# Substitutions in a minibinder directed at an Oleidesulfovibrio kinase

The target was a putative anti-sigma regulatory factor, a serine/threonine protein kinase from Oleidesulfovibrio, possibly represented by just one domain: MKQQPVKFTFCTRAEAQACRALVKGIVQVVSQWIVRQQLLDDLDLLLTEACANAVRHAYPPDSPGCVEIAVKLLPGKAVVCSISDWGEGFRQCPLDLQKPIPLCPPEAESGRGLYIISNLVDKFAILQKDNKNTLRVTINLAGR

The starting design was a 64-residue minibinder: MRDRDLDDRSIEEVEFDFDVDDDAETLIKRFLELVDDALDNGPDKDLKITVRSDDVRIEVEIEP

Modelled complex:
């Protein structure tokens, strides 16, 4: 198990199959630093949902762009993930970045991904900077 | 005629040409081997390791 802080960047097309394969790979990379299976399972789920949001909402269906996932590993302290795209979807709703995530009924799916993510992480933020939309999440690792 | 910063800032890129789902697992395995080797041997220089296929790029940046 590695202990050095490190930052990785993963990039693929905003397409469901490509993102699924990438997320599996990311979890495999992170498993070299983090051995707790619950954390790895939570990461798998949150990245899957974050990528699904980018695939579904960031780009026109006939012109998909890229998804970038940066993972900063601070062993014993935190895992910080930034999931980014360069689409215009988030730019159309820049207001309400601190708005509570809506509770969705079991059959509603708009917002379900962000609701899932919000329950898996200790912090999250939506950022727009340099023509880039970023969902940043933090999972604290500091146990007692 | 040496650019003294460029010689010490070499970036090593390894590219793999894969085009199916199996590419991701193989790509990740090769990437981790390169990262592990770099962490053992290269703390004195900026190092960027890039592994890519048709649809995937993976990078790590290791600073001294």
């Amino acid at each position: 198990m590695k202990q050095q802080p490190v930052k990785f960047t993963f990039c693929t097309r905003a397409e469901a199959q490509a993102c699924r394969a990438l997320v599996k790979g990311i979890v495999q990379v992170v498993s070299q630093w983090i051995v707790r299976q619950q954390l790895l399972d939570d990461l798998d789920l949150l990245l899957t949902e974050a990528c699904a949001n980018a695939v579904r909402h960031a780009y026109p269906p006939d012109s998909p762009g890229c998804v970038e996932i940066a993972v900063k590993l601070l062993p014993g302290k935190a895992v910080v993930c930034s999931i980014s795209d360069w689409g215009e979807g988030f730019r159309q709703c820049p207001l309400d970045l601190q708005k509570p995530i809506p509770l969705c009924p079991p059959e509603a799916e708009s917002g379900r991904g962000l609701y899932i993510i919000s329950n898996l992480v200790d912090k999250f933020a939506i950022l727009q900077k340099d023509n880039k939309n970023t969902l940043r999440v933090t999972i604290n690792l500091a146990g007692r | 005629m040496r650019d003294r910063d460029l010689d010490d800032r070499s970036i090593e890129e390894v590219e793999f040409d894969f085009d199916v789902d199996d590419d991701a697992e193989t790509l990740i395995k090769r990437f981790l081997e390169l990262v592990d080797d770099a962490l053992d041997n290269g703390p004195d220089k900026d190092l960027k390791i890039t592994v890519r296929s048709d649809d995937v790029r993976i990078e790590v940046e290791i600073e001294p």

The site comprised a target strand from Val6 to Arg13, the loop before it, and a helix face from Ala21 to Trp33. The binder's third strand paired with the target strand through backbone hydrogen bonds, while its second helix lay against both strand and helix.

All structures and outcomes here were computed, and none was tested experimentally. A script chose the substitutions, and each candidate was compared with the template, the best design up to that point.

## L32A + R57E

Binder Leu32, in the second helix, rested on target Val29, and binder Arg57, in the third strand, made a backbone hydrogen bond with target Cys11. The pair was predicted to be severely damaging, leaving no reliable bound arrangement. Shortening a hydrophobic contact and reversing a charge were both plausible causes, but their effects could not be separated.

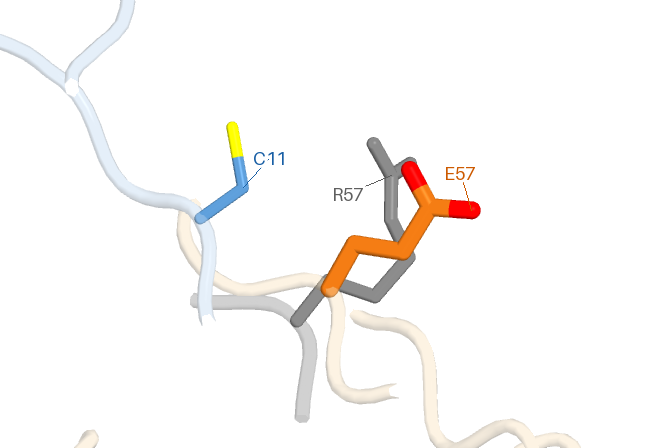
R57E beside target Cys11, with the old side chain gray, the new one orange and target residues blue. Dashes in these pictures mark polar contacts in a single prediction; the discussion ignores those that don't recur across predictions.

## F31R + V56A

The helical Phe31 of the binder lay against target Phe8, while its strand residue Val56 only grazed target Cys11, Thr12 and Leu22. This candidate was predicted to be highly damaging, and it could not be placed on the target with confidence. Arginine probably made a poor partner for an aromatic, nonpolar patch, although the smaller side chain at 56 may also have mattered.

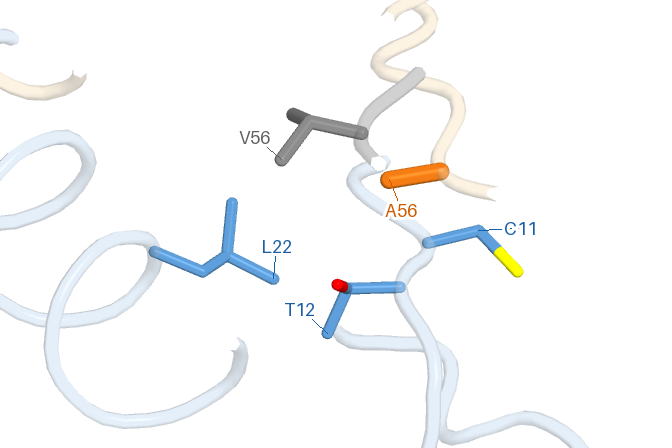
V56A with target Cys11, Thr12 and Leu22.

## D21S

Asp21 sat in a binder loop without lasting contact with the target. Serine was predicted to be tolerated, with essentially no change, and the template was kept. Ser21 also stayed clear of the target. Elsewhere, binder Asp55 settled against target Arg13, to no evident benefit.

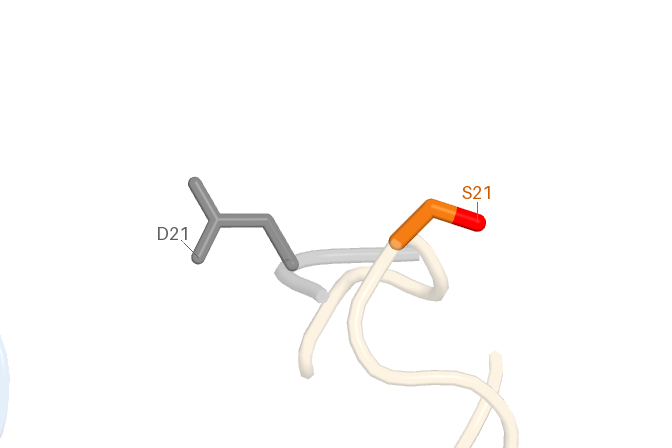
D21S, with the old binder laid onto the new pose and no target residue near enough to draw.

## V56I + V60A

Both valines belonged to the binder's third strand, where Val56 brushed target Cys11, Thr12 and Leu22, and Val60 pressed on target Phe8. Together the substitutions were predicted to be advantageous, and the candidate became the template.

Ile56 lightly touched target Cys11 and Thr12, Ala60 still reached Phe8, and binder Leu39 gained a contact with target Gln4. A smaller residue at 60 may have let the strands sit closer, or isoleucine may have filled space better at 56.

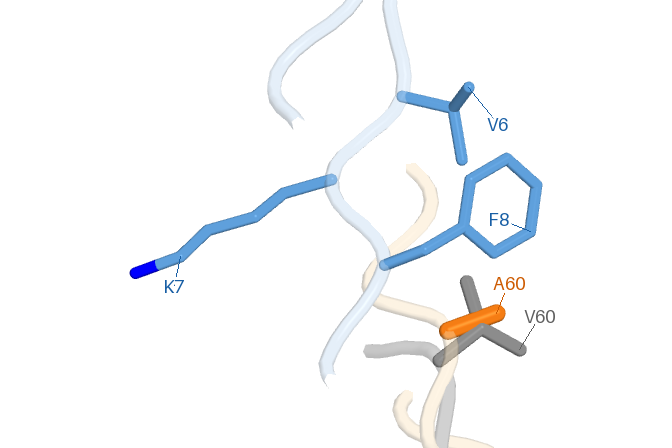
V60A with target Val6, Lys7 and Phe8.

## F31Y + I56Y

In the new template, binder Phe31 touched target Phe8 and Val29, and binder Ile56 skimmed target Cys11 and Thr12. The two tyrosines were predicted to be strongly damaging, and no dependable complex emerged. A hydroxyl at 31 might have been buried without a partner, or a ring at 56 might have been too bulky for the space between the target's strand and helix.

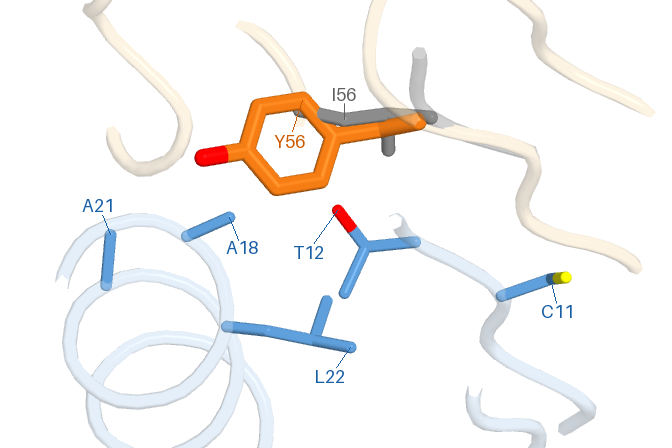
I56Y with target Cys11, Thr12, Ala18, Ala21 and Leu22.

## A60M + E61M

Binder Ala60 faced target Phe8, and its neighbor Glu61 formed a backbone hydrogen bond with target Lys7. Placing methionine at both positions was predicted to be very damaging, with the binding mode left uncertain. A long side chain at 60 could have pried the strands apart, though the loss of an acid beside the target's lysine was another possible cause.

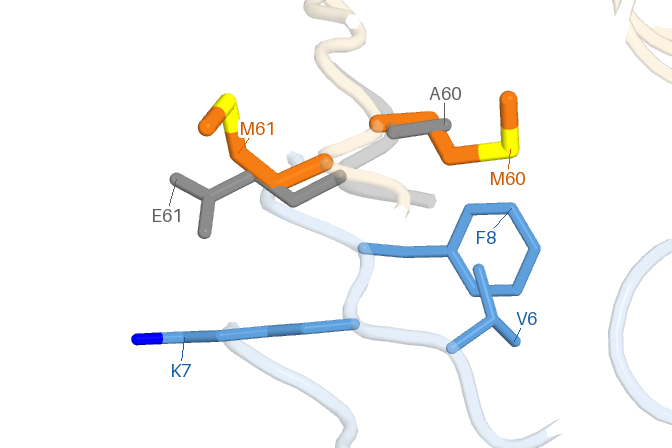
A60M + E61M with target Val6, Lys7 and Phe8.

## R57A

Binder Arg57 was joined to target Cys11 by a hydrogen bond between backbones. Alanine alone was predicted to be severely damaging, and no convincing complex remained.

Alanine can make the same backbone bond, so that contact did not explain the result. The arginine side chain may have supported the strand or attracted nearby target Glu68. Either role would also fit the earlier loss of the complex with L32A + R57E.

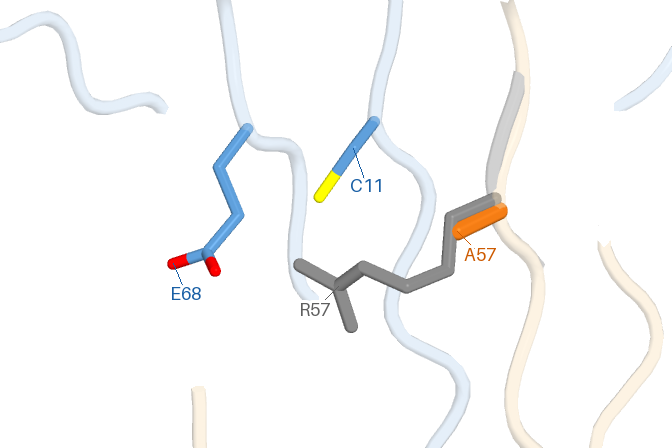
R57A with target Cys11 and Glu68.

## E59I

Glu59, midway along the binder's third strand, hydrogen-bonded through its backbone to target Thr9. Isoleucine was predicted to be advantageous and was carried forward. The backbone bond persisted, and binder Val35 gained a contact with target Phe8. Beta-branched residues favor extended strands, so isoleucine probably steadied the pairing while offering a nonpolar surface to the threonine's methyl group.

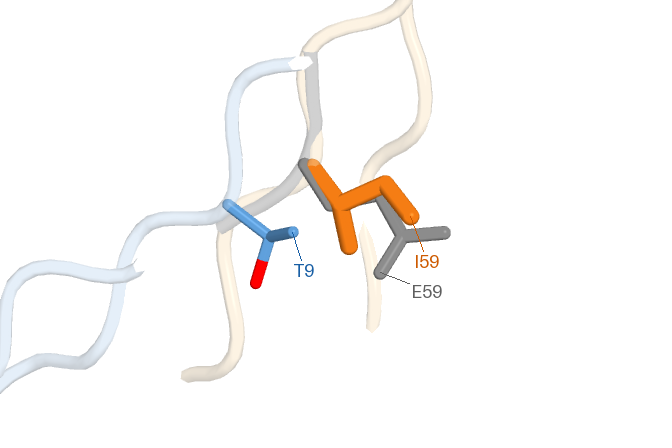
E59I with target Thr9.

## I28K

From the binder's second helix, Ile28 lay over target Gly25 and Val29. For lysine, the predicted effect was highly damaging, and the binder no longer had a well-defined position on the target. Glycine leaves a shallow hollow on a helix face, which suits a hydrophobic side chain. A charge there would probably have lost contact with water without finding a partner.

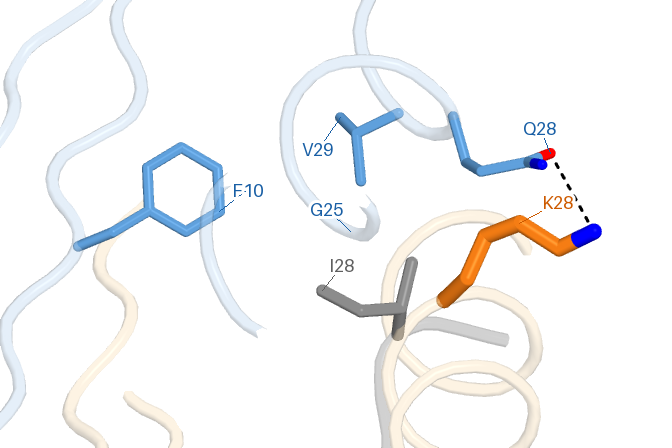
I28K with target Phe10, Gly25, Gln28 and Val29.

## V35N + I62A

Binder Val35 reached target Phe8 from the helix, and binder Ile62, at the end of the strand, just met target Val6. The combination was predicted to be strongly damaging and gave no trustworthy complex. Both substitutions removed hydrophobic surface, and asparagine is also a poor helix former, so the interface, the binder's own fold or both may have suffered.

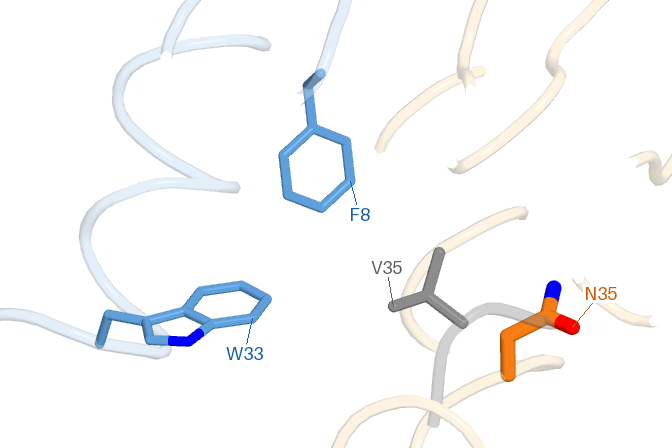
V35N with target Phe8 and Trp33.

## E63P

Glu63, in the loop after the binder's third strand, had no persistent target contact. Proline was predicted to be advantageous and entered the template. Its ring rested against target Pro5, extending the interface beyond the paired strands. Proline also restricts the backbone, which may have held this tail in position.

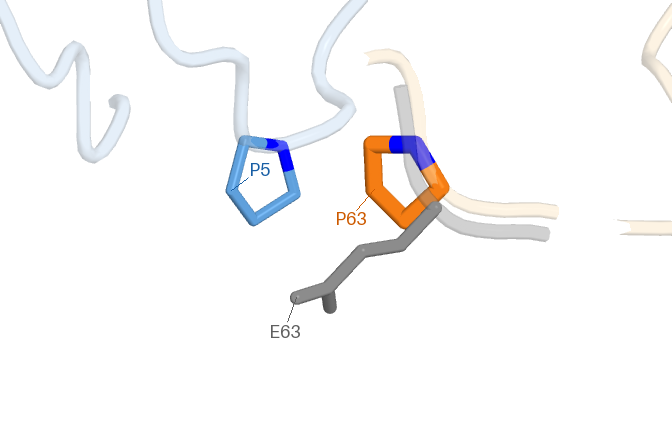
E63P with target Pro5.

## P63M

The next substitution replaced binder Pro63, which lay against target Pro5. Methionine was predicted to be damaging, so proline stayed. Met63 only grazed target Pro5. Binder Ile28 exchanged its contact with target Gln28 for one with Phe10, and binder Val35 lost touch with target Phe8. Since both glutamate and methionine fared worse here, the compact, rigid ring seemed to matter more than hydrophobicity alone.

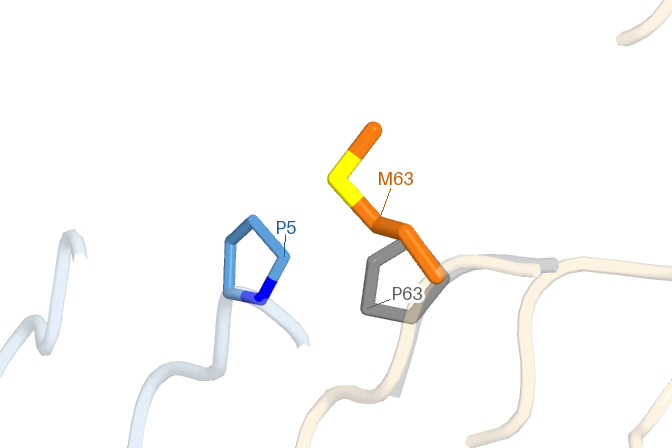
P63M with target Pro5.

## D55E + E61S

Binder Asp55, in a loop, hydrogen-bonded to the backbone of target Thr12, while binder Glu61 both paired with and leaned on target Lys7. This pair was predicted to be damaging and was dropped.

Glu55 kept its hydrogen bond and added a salt bridge to target Arg13. Ser61 kept its backbone bond but no longer lay along target Lys7, and binder Phe31 lost target Val29. The lost packing may have outweighed the salt bridge, though neither substitution was tried alone.

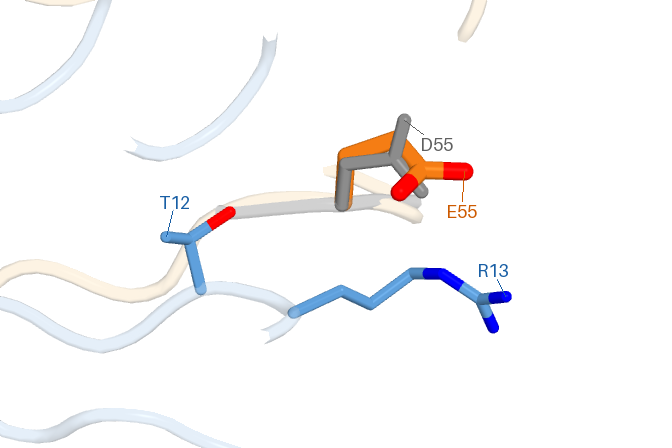
D55E with target Thr12 and Arg13.

## E25Q

Glu25 belonged to the binder's second helix but did not consistently touch the target. Its neutral counterpart was predicted to be tolerated, leaving the template unchanged. Gln25 made no lasting contact either, suggesting that the charge contributed little despite the proximity of target Lys24.

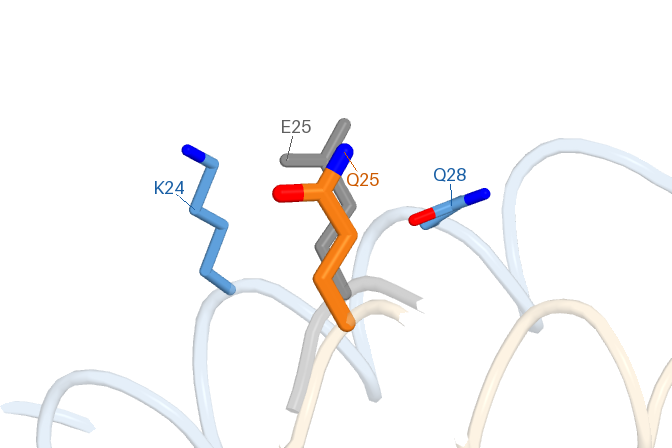
E25Q with target Lys24 and Gln28.

## A24V + S53A

Binder Ala24, in the second helix, scarcely reached target Ala21, and Ser53, in the binder's second strand, had no regular target contact. The candidate was predicted to be advantageous, and both substitutions were retained.

Val24 now sat firmly against target Ala21, Ala53 remained off the interface, and binder Asp55 lost its hydrogen bond to target Thr12. Valine plausibly filled the gap over the small alanine, but an internal effect of Ala53 could not be excluded.

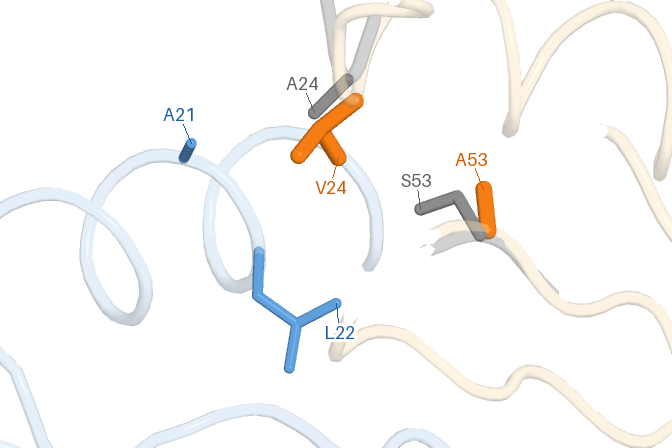
A24V + S53A with target Ala21 and Leu22.

## D22T + D40R

Neither binder Asp22, in a loop, nor Asp40, in the second helix, held a contact with the target. Their replacement was predicted to be advantageous, giving a new template. Thr22 and Arg40 were equally detached, so contacts offered no explanation. Reducing the negative charge of a very acidic binder may have eased repulsion within it.

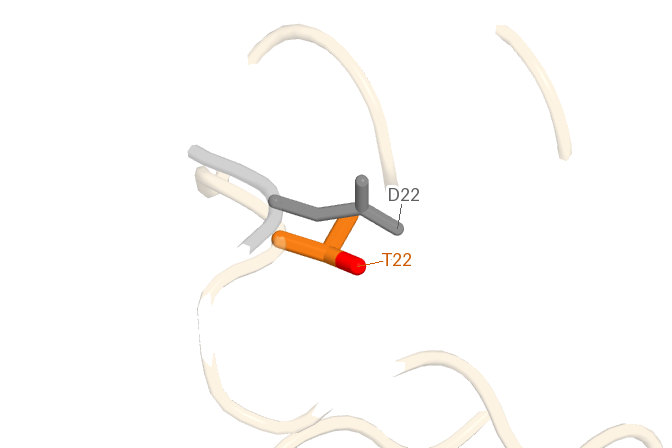
D22T, with no target residue near enough to draw.

## T26D

Thr26, in the binder's second helix, had no stable partner on the target. Aspartate was predicted to be tolerated, with no real gain or loss, and was not adopted. Asp26 likewise stayed off the interface, and although binder Phe31 lost its contact with target Val29, this had no apparent cost.

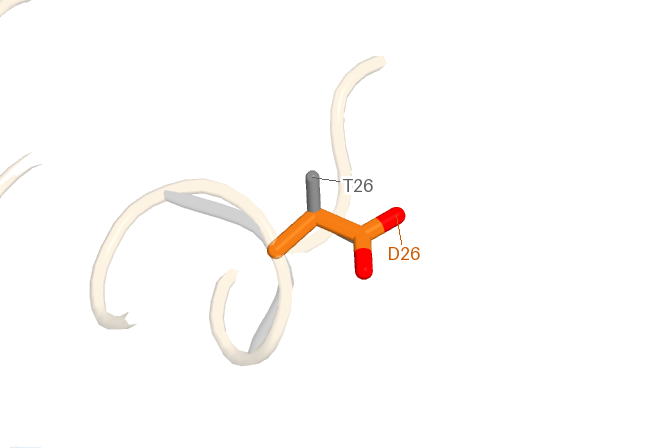
T26D, with no target residue in range.

## E25Q

Binder Glu25, still without a regular target contact, was again changed to glutamine, now with Val24 beside it. The substitution was once more predicted to be tolerated, and the template stood. Gln25 found no partner, consistent with a position that mainly faced solvent.

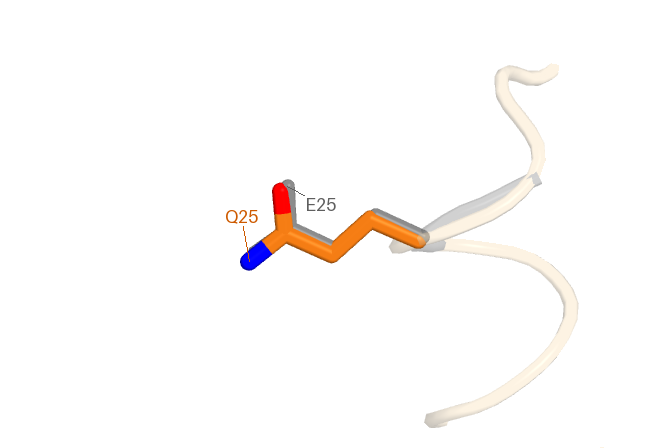
E25Q, with no target residue close enough to show.

## The resulting design

The best design carried D22T + A24V + D40R + S53A + V56I + E59I + V60A + E63P. It was predicted to be far better than the starting design, with a confidently modelled interface.

Its sequence was: MRDRDLDDRSIEEVEFDFDVDTDVETLIKRFLELVDDALRNGPDKDLKITVRADDIRIIAEIPP

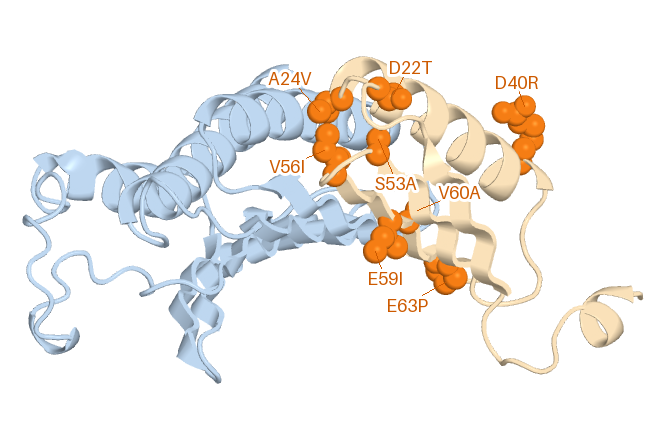
The whole final complex, with the target pale blue, the binder pale orange and side chains that differ from the start as orange spheres.

## What the target wanted from a binder

The predictions favored a binder strand paired with the target's, with backbone bonds from binder Arg57, Ile59 and Glu61 to target Cys11, Thr9 and Lys7. Side chains mattered as well: arginine at 57, a branched hydrophobic residue at 59 and, less certainly, glutamate at 61. Binder Ile58 covered target Phe10, a small Ala60 sufficed against Phe8, and a rigid Pro63 suited target Pro5.

On the binder's helix, they favored a continuous nonpolar face. Val24 met target Ala21, Ile28 covered target Gly25 and Val29, Phe31 and Val35 met target Phe8, Leu32 lay on target Val29, and Leu39 reached target Trp33. Salt bridges sat at the margins, from binder Asp36 to target Lys2 and from binder Asp55 to target Arg13, while the changes tried at binder positions 21, 25 and 26 made little difference.

The clearest things to avoid were a charge at binder position 28 and the loss of Arg57. On the weaker evidence of paired substitutions, the predictions also disfavored polar groups at 31 and 35, shortened side chains at 32, 56 and 62, and bulky ones at 56 and 60.